# Substitutions in an antibody Fv against *Paenibacillus* 2-oxoglutarate dehydrogenase E1

The target is 2-oxoglutarate dehydrogenase E1 from *Paenibacillus*, represented by this sequence: MKSITIIQPWATLIALGEKKYETRSWPTKHRGPLAIHAGKKIDKEACREHEIRKALERHGYTEDNLPTGAVVAICKLSDCLKSVDTWTDGYELEGRKLIYSPEYEFGDFTPGRFAWELADVNQLHEPIPAKGQQGLWNWEGVRV

The starting Fv, numbered sequentially along each chain, is: VH: QVQLQESGPGLVKPSETLSLTCTVSGFSVNDYIIHWVRQAPGKGLEWLGVISIGGITNYNTPFTSRLTISVDTSKNQFSLKLSSVTAADTAVYYCAREYRGSLDHWGQGTLVTVSS VL: EIVLTQSPDFQSVTPKEKVTITCRASQSVGYMLHWYQQKPDQSPKLLIKHADVLRSGIPSRFSGSGSGTDFTLTINSLEAEDAATYYCQQDRNRVWTFGQGTKLEIK

Here is the predicted structure of the unmutated complex.
């Protein structure tokens, strides 16, 4: 299964269904199953931002209890859209999709970047320890 | 370690083009957004503009006809050109790296004087 | 364009005192307001982001508050090294703006 490594808190925001897009400087042609891997690093300052803190606290998370070094969710990568414009209250993606608060606080939608649309997000009951890699990498997944 | 360094001529004649480069290290020009900010002597900070990943630019309104911001990925450099300069364009010019809506790393600045 | 108006423009301050600087936006910026310190002949330095998040490595005597249109930077027990000019900046719109600055000098 393809996996992508994401620093906290954004990996957990995806796992919780709060963050609908993963933003990257590079596009992908991959579609279908995607494992969300939480890297070792936590951006604690980001965890204290109002929209991020509010979203985490709704689910009992703080900067001190986020999982790291582990796969935290399985989802479906349904689309990869270029961010093409800004406007007063948000961002515009290819195909005239608009990004509003709080979504844009959860990512970087600066024009020229890519938004990976995530669907069917299923948070794992127990995070599965794994070492992350750059880019899209192959994760062997769970044993029966 | 993140570092930014502005360079260019310190003196530019009126009506000519001011041209500066920002050389960066500790990060890739393909992965980060750089802003240009200037400060006239004894005055406040003035945002000039930004170049986003993929080359999309956004300029402060008074500069839309005179300002060009670009990137050269092969040289790990950003560039600023300001055409038709006057004495009002005399300032210290900064490049700065954005993270999530704020400028967390700044160059040391370079003074450009516009004088006949 | 979103205009940021700081108050005061200038303040002469005594060490150990509490100092408050305000920034008022001409329209709501939510929490998209940031504070910088600039000492003479130096580049600006980011102090506080998103209204109230203290940047790592900045002394805890600095704090920020506010949302929408009214924001405050507080220095709780001023030190001599805090003599500088302070700027607010917003990123709500495509065109970023800075406040005009507040200069603090030591009495």
């Amino acid at each position: 299964m393809k996996s992508i490594t994401i620093i906290q808190p954004w990996a957990t925001l995806i796992a919780l269904g709060e963050k609908k897009y993963e933003t990257r400087s590079w596009p992908t042609k991959h579609r279908g199953p995607l494992a969300i891997h939480a890297g070792k690093k936590i951006d604690k300052e980001a965890c204290r931002e109002h929209e991020i803190r509010k979203a985490l606290e709704r689910h009992g998370y703080t900067e001190d209890n986020l999982p790291t070094g582990a796969v935290v969710a399985i989802c479906k990568l349904s689309d990869c859209l270029k961010s093409v414009d800004t406007w007063t209250d948000g961002y515009e993606l290819e195909g005239r999709k608009l990004i509003y608060s709080p979504e844009y606080e959860f990512g970087d939608f600066t024009p020229g970047r890519f938004a990976w649309e995530l669907a069917d997000v299923n948070q794992l009951h127990e995070p599965i320890p794994a070492k992350g890699q750059q880019g899209l990498w192959n994760w062997e997944g769970v044993r029966v | 370690q993140v570092q930014l360094q502005e360079s260019g001529p310190g003196l530019v004649k009126p009506s000519e083009t001011l041209s500066l480069t920002c050389t960066v290290s500790g990060f890739s020009v393909n992965d980060y957004i750089i802003h240009w900010v200037r400060q006239a002597p004894g005055k406040g900070l003035e945002w000039l503009g930004v170049i986003s990943i993929g080359g999309i630019t956004n300029y402060n309104t008074p500069f839309t006809s005179r300002l060009t911001i670009s990137v050269d990925t092969s040289k790990n450099q950003f560039s600023l050109k300001l055409s038709s300069v006057t004495a009002a364009d005399t300032a210290v010019y900064y490049c700065a790296r954005e993270y999530r809506g704020s400028l967390d790393h700044w160059g040391q600045g370079t003074l450009v004087t516009v004088s006949s | 364009e979103i205009v940021l108006t700081q108050s005061p423009d200038f303040q002469s301050v005594t060490p150990k005192e509490k100092v408050t600087i305000t920034c008022r936006a001409s329209q709501s910026v939510g929490y998209m307001l940031h504070w910088y310190q600039q000492k003479p002949d130096q580049s600006p330095k980011l102090l506080i982001k998103h209204a109230d998040v203290l940047r790592s490595g900045i002394p805890s005597r600095f704090s920020g508050s506010g949302s929408g249109t009214d924001f405050t930077l507080t220095i709780n027990s001023l030190e001599a090294e805090d003599a500088a000019t302070y700027y607010c900046q917003q990123d709500r719109n495509r065109v970023w703006t800075f406040g005009q600055g507040t200069k603090l000098e030591i009495k």

Every structure and every effect on binding described here is a computational estimate, not a measurement.

## Light K49E

Light K49, a framework residue, lies against target E45 and forms a salt bridge with it. When K49E is introduced into the starting design, the first parent, predicted binding is greatly weakened. The candidate has no reliable pose, but reversing the charge probably turns attraction to E45 into repulsion.

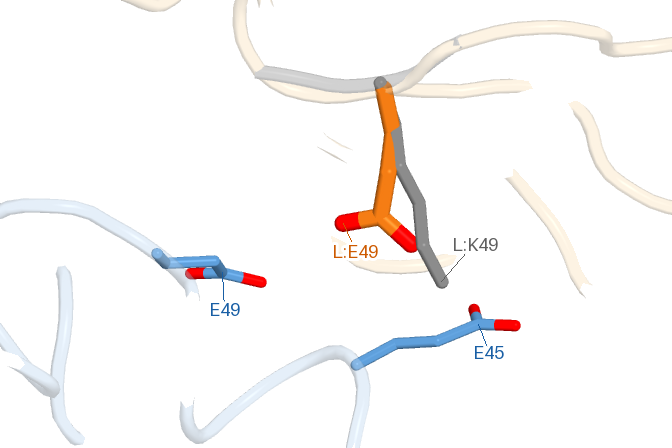
Light K49E is overlaid on the parent's pose, with the old side chain in gray, the new one in orange and target E45 and E49 in blue. These views use one predicted model apiece and draw its polar contacts as dashes; the discussion ignores those that don't recur across predictions.

## Heavy S52F/G54Q and light R94Y

In CDR-H2, heavy S52 grazes target T110 and P111, and heavy G54 grazes target G112. Light R94, in CDR-L3, rests on target T86 and hydrogen-bonds to it. With heavy S52F/G54Q and light R94Y in place, computed binding falls steeply. The complex cannot be modelled with confidence, and the loss cannot be assigned to any one substitution.

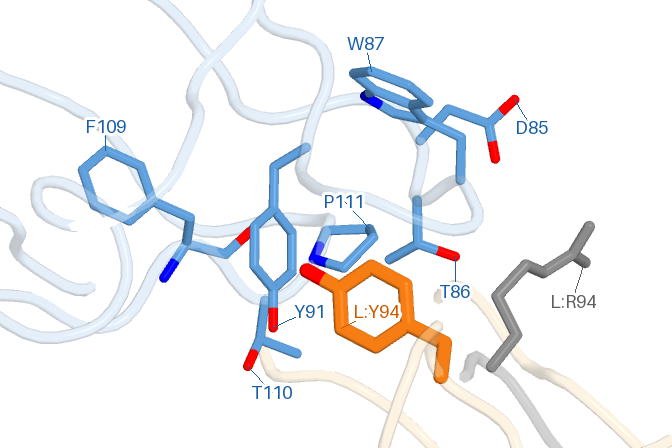
Light R94Y is overlaid on the parent's pose near target D85, T86, W87 and P111.

## Light Y31D

Light Y31, in CDR-L1, lies against target H50. Introduced into the parent, Y31D is a large setback for predicted binding. No dependable pose emerges, though the short, charged aspartate presumably cannot cover the histidine as an aromatic ring does.

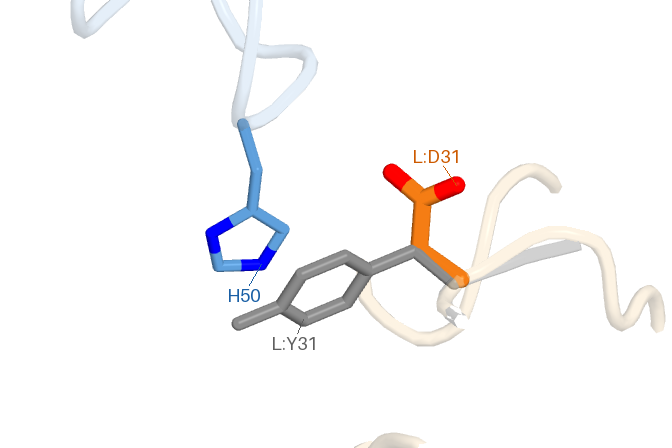
Light Y31D is shown on the parent's pose beside target H50.

## Light Y31N

The same tyrosine over target H50 now gives way to an uncharged amide. When light Y31N is introduced, modelled binding is much weaker, and the pose is again uncertain. Since asparagine and aspartate both fare poorly, loss of the tyrosine is a likelier cause than added charge.

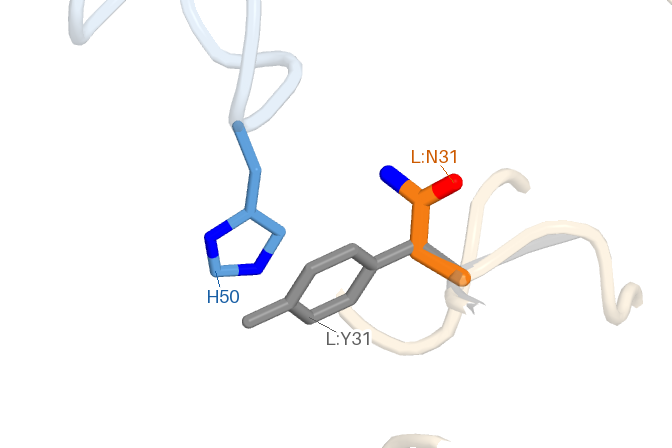
Light Y31N is superimposed on the parent's pose with target H50.

## Heavy R100Y

Heavy R100, in CDR-H3, lies against target W10, forms a salt bridge with target E49 and hydrogen-bonds to the backbone of target E105. With R100Y in place, predicted binding drops sharply. The Fv cannot be placed reliably. Tyrosine might still lie against a tryptophan, but it has no positive charge to offer E49.

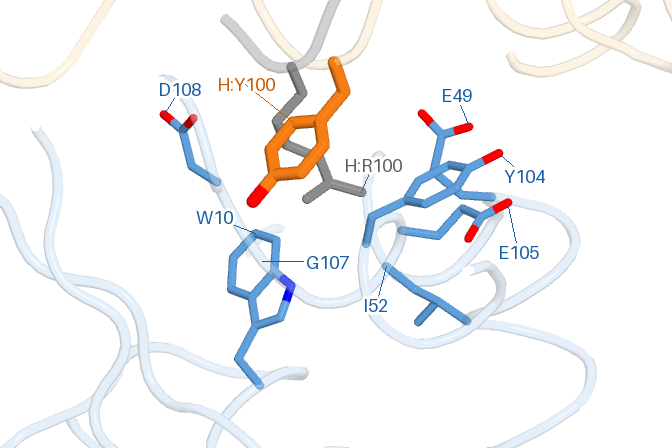
Heavy R100Y is shown among target W10, E49, Y104, E105 and D108.

## Heavy G54R and light H50Y/R94Q

Heavy G54 only brushes target G112. Light H50, in CDR-L2, contacts and hydrogen-bonds to target E49, as light R94 does to target T86. Introduced together, heavy G54R and light H50Y/R94Q are a severe setback for computed binding. No trustworthy pose is available. Altering two hydrogen-bonding residues and crowding a glycine site are both plausible causes.

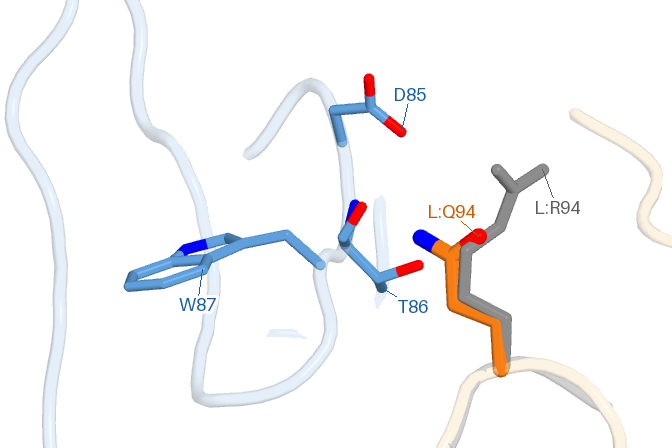
Light R94Q is laid onto the parent's pose beside target D85, T86 and W87.

## Heavy S52Y

The small heavy S52 makes only glancing contact with target T110 and P111. When S52Y is introduced into the parent, predicted binding is greatly improved. The tyrosine settles against both residues, although heavy I56 loses its contact with P111. The ring probably fills space that serine leaves open, presenting a broad face to the threonine and proline of this target loop. This candidate becomes the parent.

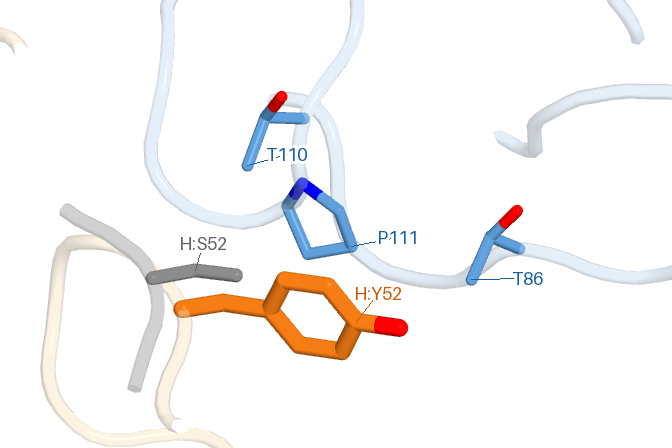
Heavy S52Y is shown with target T86, T110 and P111.

## Heavy Y52F/I53R and light R92Q

In the new parent, heavy Y52 covers target T110 and P111, and heavy I53 lies against target R113. Light R92, in CDR-L3, contacts target T88, hydrogen-bonds to its backbone and forms a salt bridge with target D89. With heavy Y52F/I53R and light R92Q in place, modelled binding falls far below the parent's. The pose is unresolved. An arginine beside target R113 may be repelled, but the missing hydroxyl or the lost charge opposite D89 could also contribute.

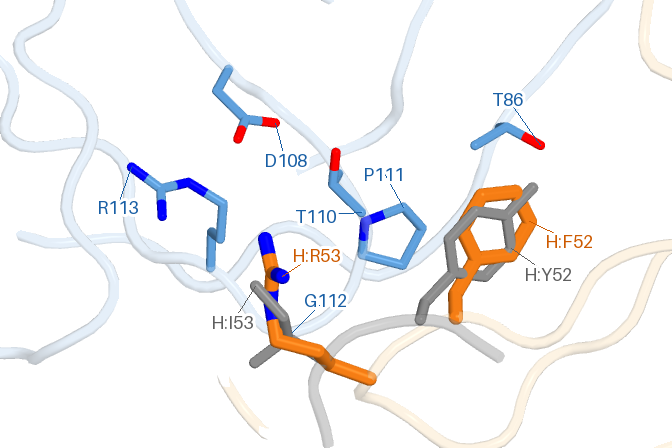
Heavy Y52F/I53R is shown with target T110, P111, G112 and R113.

## Heavy D31H/R100H and light V53H

Heavy D31, in CDR-H1, hydrogen-bonds to target S25, while heavy R100 engages target W10, E49 and E105. Light V53, in CDR-L2, nestles against target E45, R48 and E49. Introduced into the parent, heavy D31H/R100H and light V53H are a major setback for predicted binding. No credible pose results. Histidine, being shorter and mostly neutral, is probably a poor stand-in for arginine, although its effect is not isolated here.

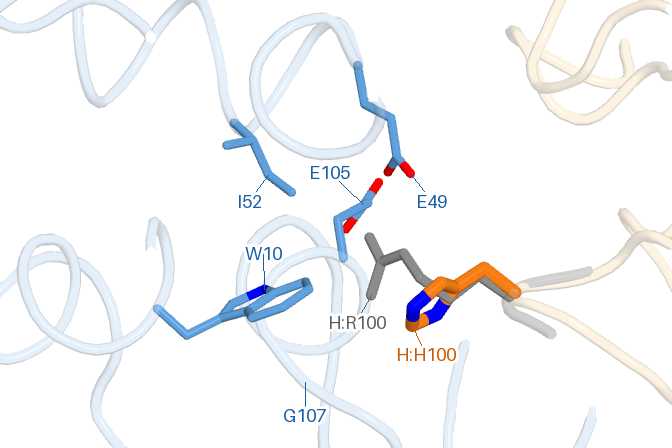
Heavy R100H is overlaid on the parent's pose near target W10, E49 and E105.

## Heavy R100S

Heavy R100, which spans target W10, E49 and the E105 backbone, is next exchanged for a small polar residue. When R100S is introduced, computed binding is greatly weakened. The new contacts are uncertain, but serine seems too short to link these partners and cannot form a salt bridge.

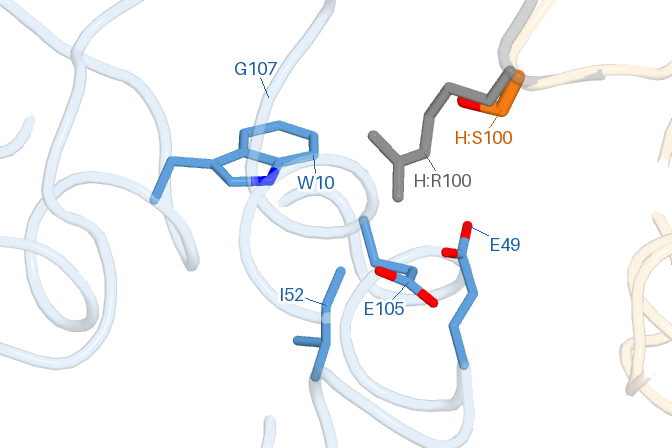
Heavy R100S is placed on the parent's pose with target W10, E49 and E105.

## Heavy R100F

Here a nonpolar ring replaces the same arginine beside target W10 and E49. With heavy R100F in place, predicted binding falls steeply. There is no reliable pose to inspect. Together with the tyrosine and serine candidates, the result suggests that neither bulk nor polarity suffices without arginine's reach and charge.

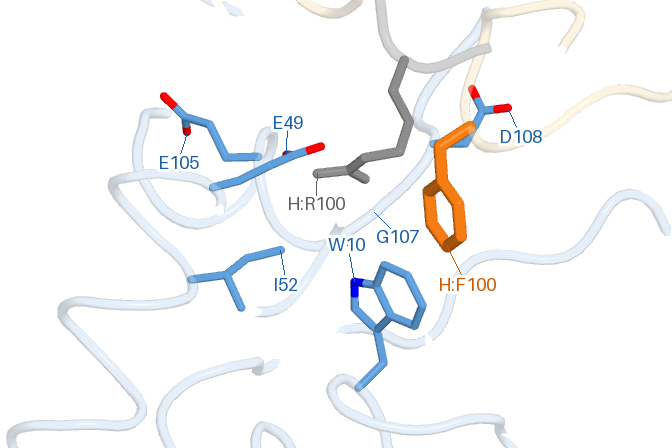
Heavy R100F is shown among target W10, E49, E105 and D108.

## Heavy R100N and light M32I/K49H

Heavy R100 and light K49 form salt bridges with target E49 and E45, respectively, and light M32, in CDR-L1, rests on target Y104. Introduced as a set, heavy R100N and light M32I/K49H are a large setback for modelled binding. The complex is poorly defined. Removing both positive charges is a likely cause, in keeping with the single substitutions at those sites, but the individual shares are unknown.

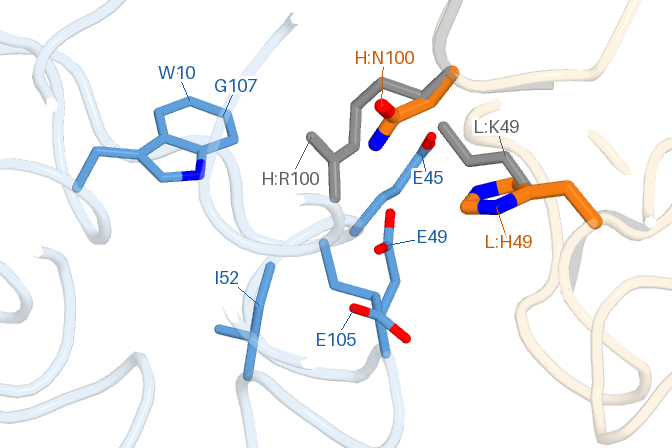
Heavy R100N and light K49H are overlaid on the parent's pose near target W10, E45, E49 and E105.

## Heavy I53T

Heavy I53, in CDR-H2, lies against target R113. When I53T is introduced into the parent, predicted binding is essentially unchanged. Threonine only skims target P111, G112 and R113. Elsewhere, heavy I56 regains target P111 and light R94 gains a salt bridge with target D85, while light R92 no longer rests on target T88. These shifts may offset one another, and the parent keeps its isoleucine.

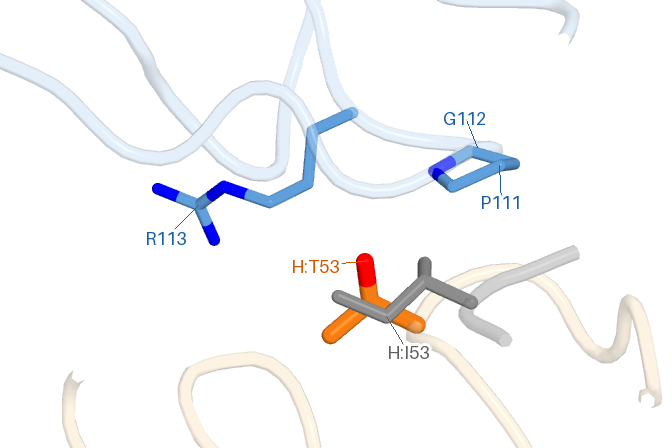
Heavy I53T is shown beside target P111, G112 and R113.

## Heavy I33A

Heavy I33, in CDR-H1, makes only marginal contact with target T110 in the parent. With I33A in place, computed binding rises. Alanine touches T110 just as lightly, so the local contact does not explain the gain. Farther away, heavy R100 adds a hydrogen bond to the backbone of target G107 and a contact with target D108. Light R94 gains a salt bridge with target D85, and heavy Y99 loses its hydrogen bond to target D43. The smaller side chain may let the loops seat differently. This candidate becomes the parent.

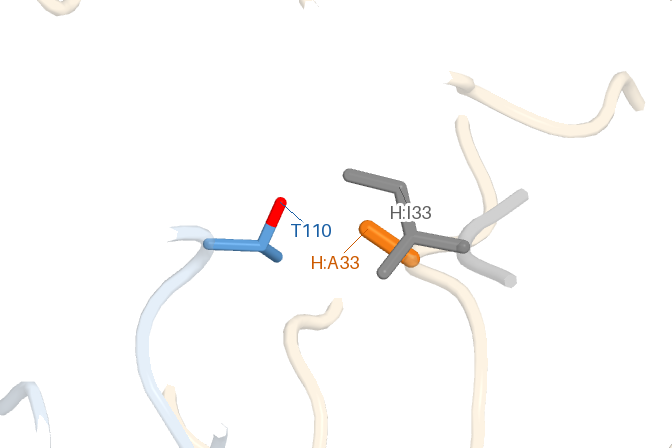
Heavy I33A is shown next to target T110.

## Heavy N30S/I53L and light M32R

Heavy N30, in CDR-H1, grazes target S25. Heavy I53 now contacts target G112 and R113 and shares a backbone hydrogen bond with target P111, while light M32 rests on target Y104. Introduced into the parent, heavy N30S/I53L and light M32R are an improvement for predicted binding.

Heavy S30 remains peripheral. Heavy L53 keeps the backbone bond and the G112 contact but trades target R113 for S25. Light R32 still lies against target Y104, and adds a salt bridge with target D89 and a hydrogen bond to target Y91. Light R92 exchanges its own salt bridge with D89 for a hydrogen bond between their backbones. Arginine plausibly suits light position 32 because its long stem mimics methionine while its tip reaches polar partners, although no candidate tests it alone. All three substitutions are carried forward.

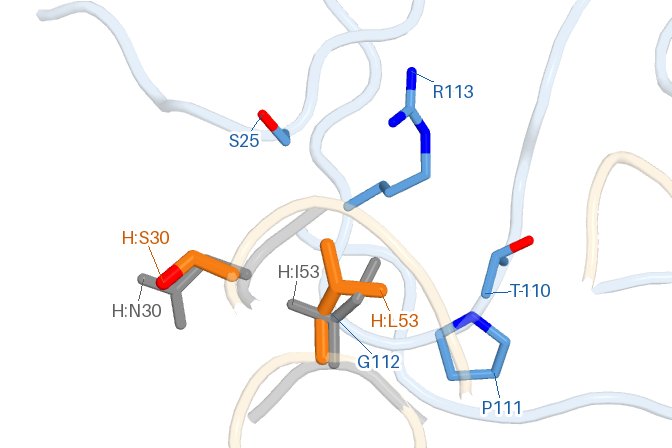
Heavy N30S/I53L is shown with target S25, P111, G112 and R113.

## Heavy N30S/I33A/S52Y/I53L and light M32R combined

The best design overall carries these five substitutions. Its interface is confidently modelled, and it is predicted to bind far better than the starting Fv.

Its sequence is: VH: QVQLQESGPGLVKPSETLSLTCTVSGFSVSDYAIHWVRQAPGKGLEWLGVIYLGGITNYNTPFTSRLTISVDTSKNQFSLKLSSVTAADTAVYYCAREYRGSLDHWGQGTLVTVSS VL: EIVLTQSPDFQSVTPKEKVTITCRASQSVGYRLHWYQQKPDQSPKLLIKHADVLRSGIPSRFSGSGSGTDFTLTINSLEAEDAATYYCQQDRNRVWTFGQGTKLEIK

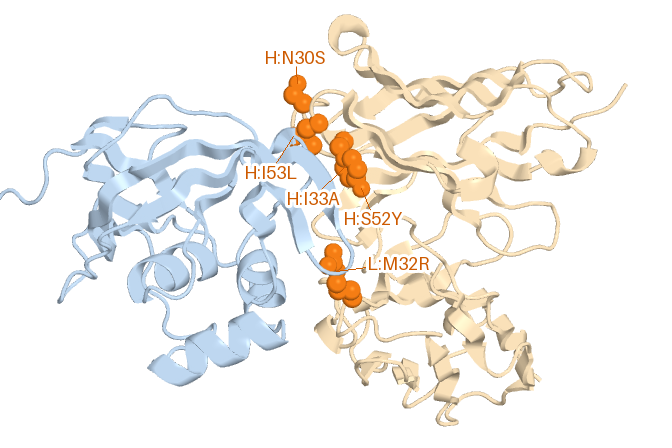
The final complex is shown with the target in pale blue, the binder in pale orange and the side chains that differ from the start as orange spheres.

## What the target wants from a binder

The predictions favor positive side chains opposite the target's acidic residues. The clearest cases are heavy R100, which pairs with target E49 and bonds to the nearby backbone, and light K49, which pairs with target E45. Light R32 and R94 extend the pattern to target D89 and D85, though they are varied only alongside other positions.

Tyrosine is favored at light 31, against target H50, and at heavy 52, over target T110 and P111, where it gives the largest predicted gain. Heavy 33 does better with alanine than with isoleucine. Heavy 53 appears more tolerant, accommodating isoleucine, threonine or, in combination, leucine.

The predictions disfavor an aromatic or small polar residue at heavy 100, an acid at light 49 and a short polar residue at light 31. Larger side chains at heavy 54 and arginine at heavy 53 also warrant caution, although the evidence against them comes only from combined substitutions.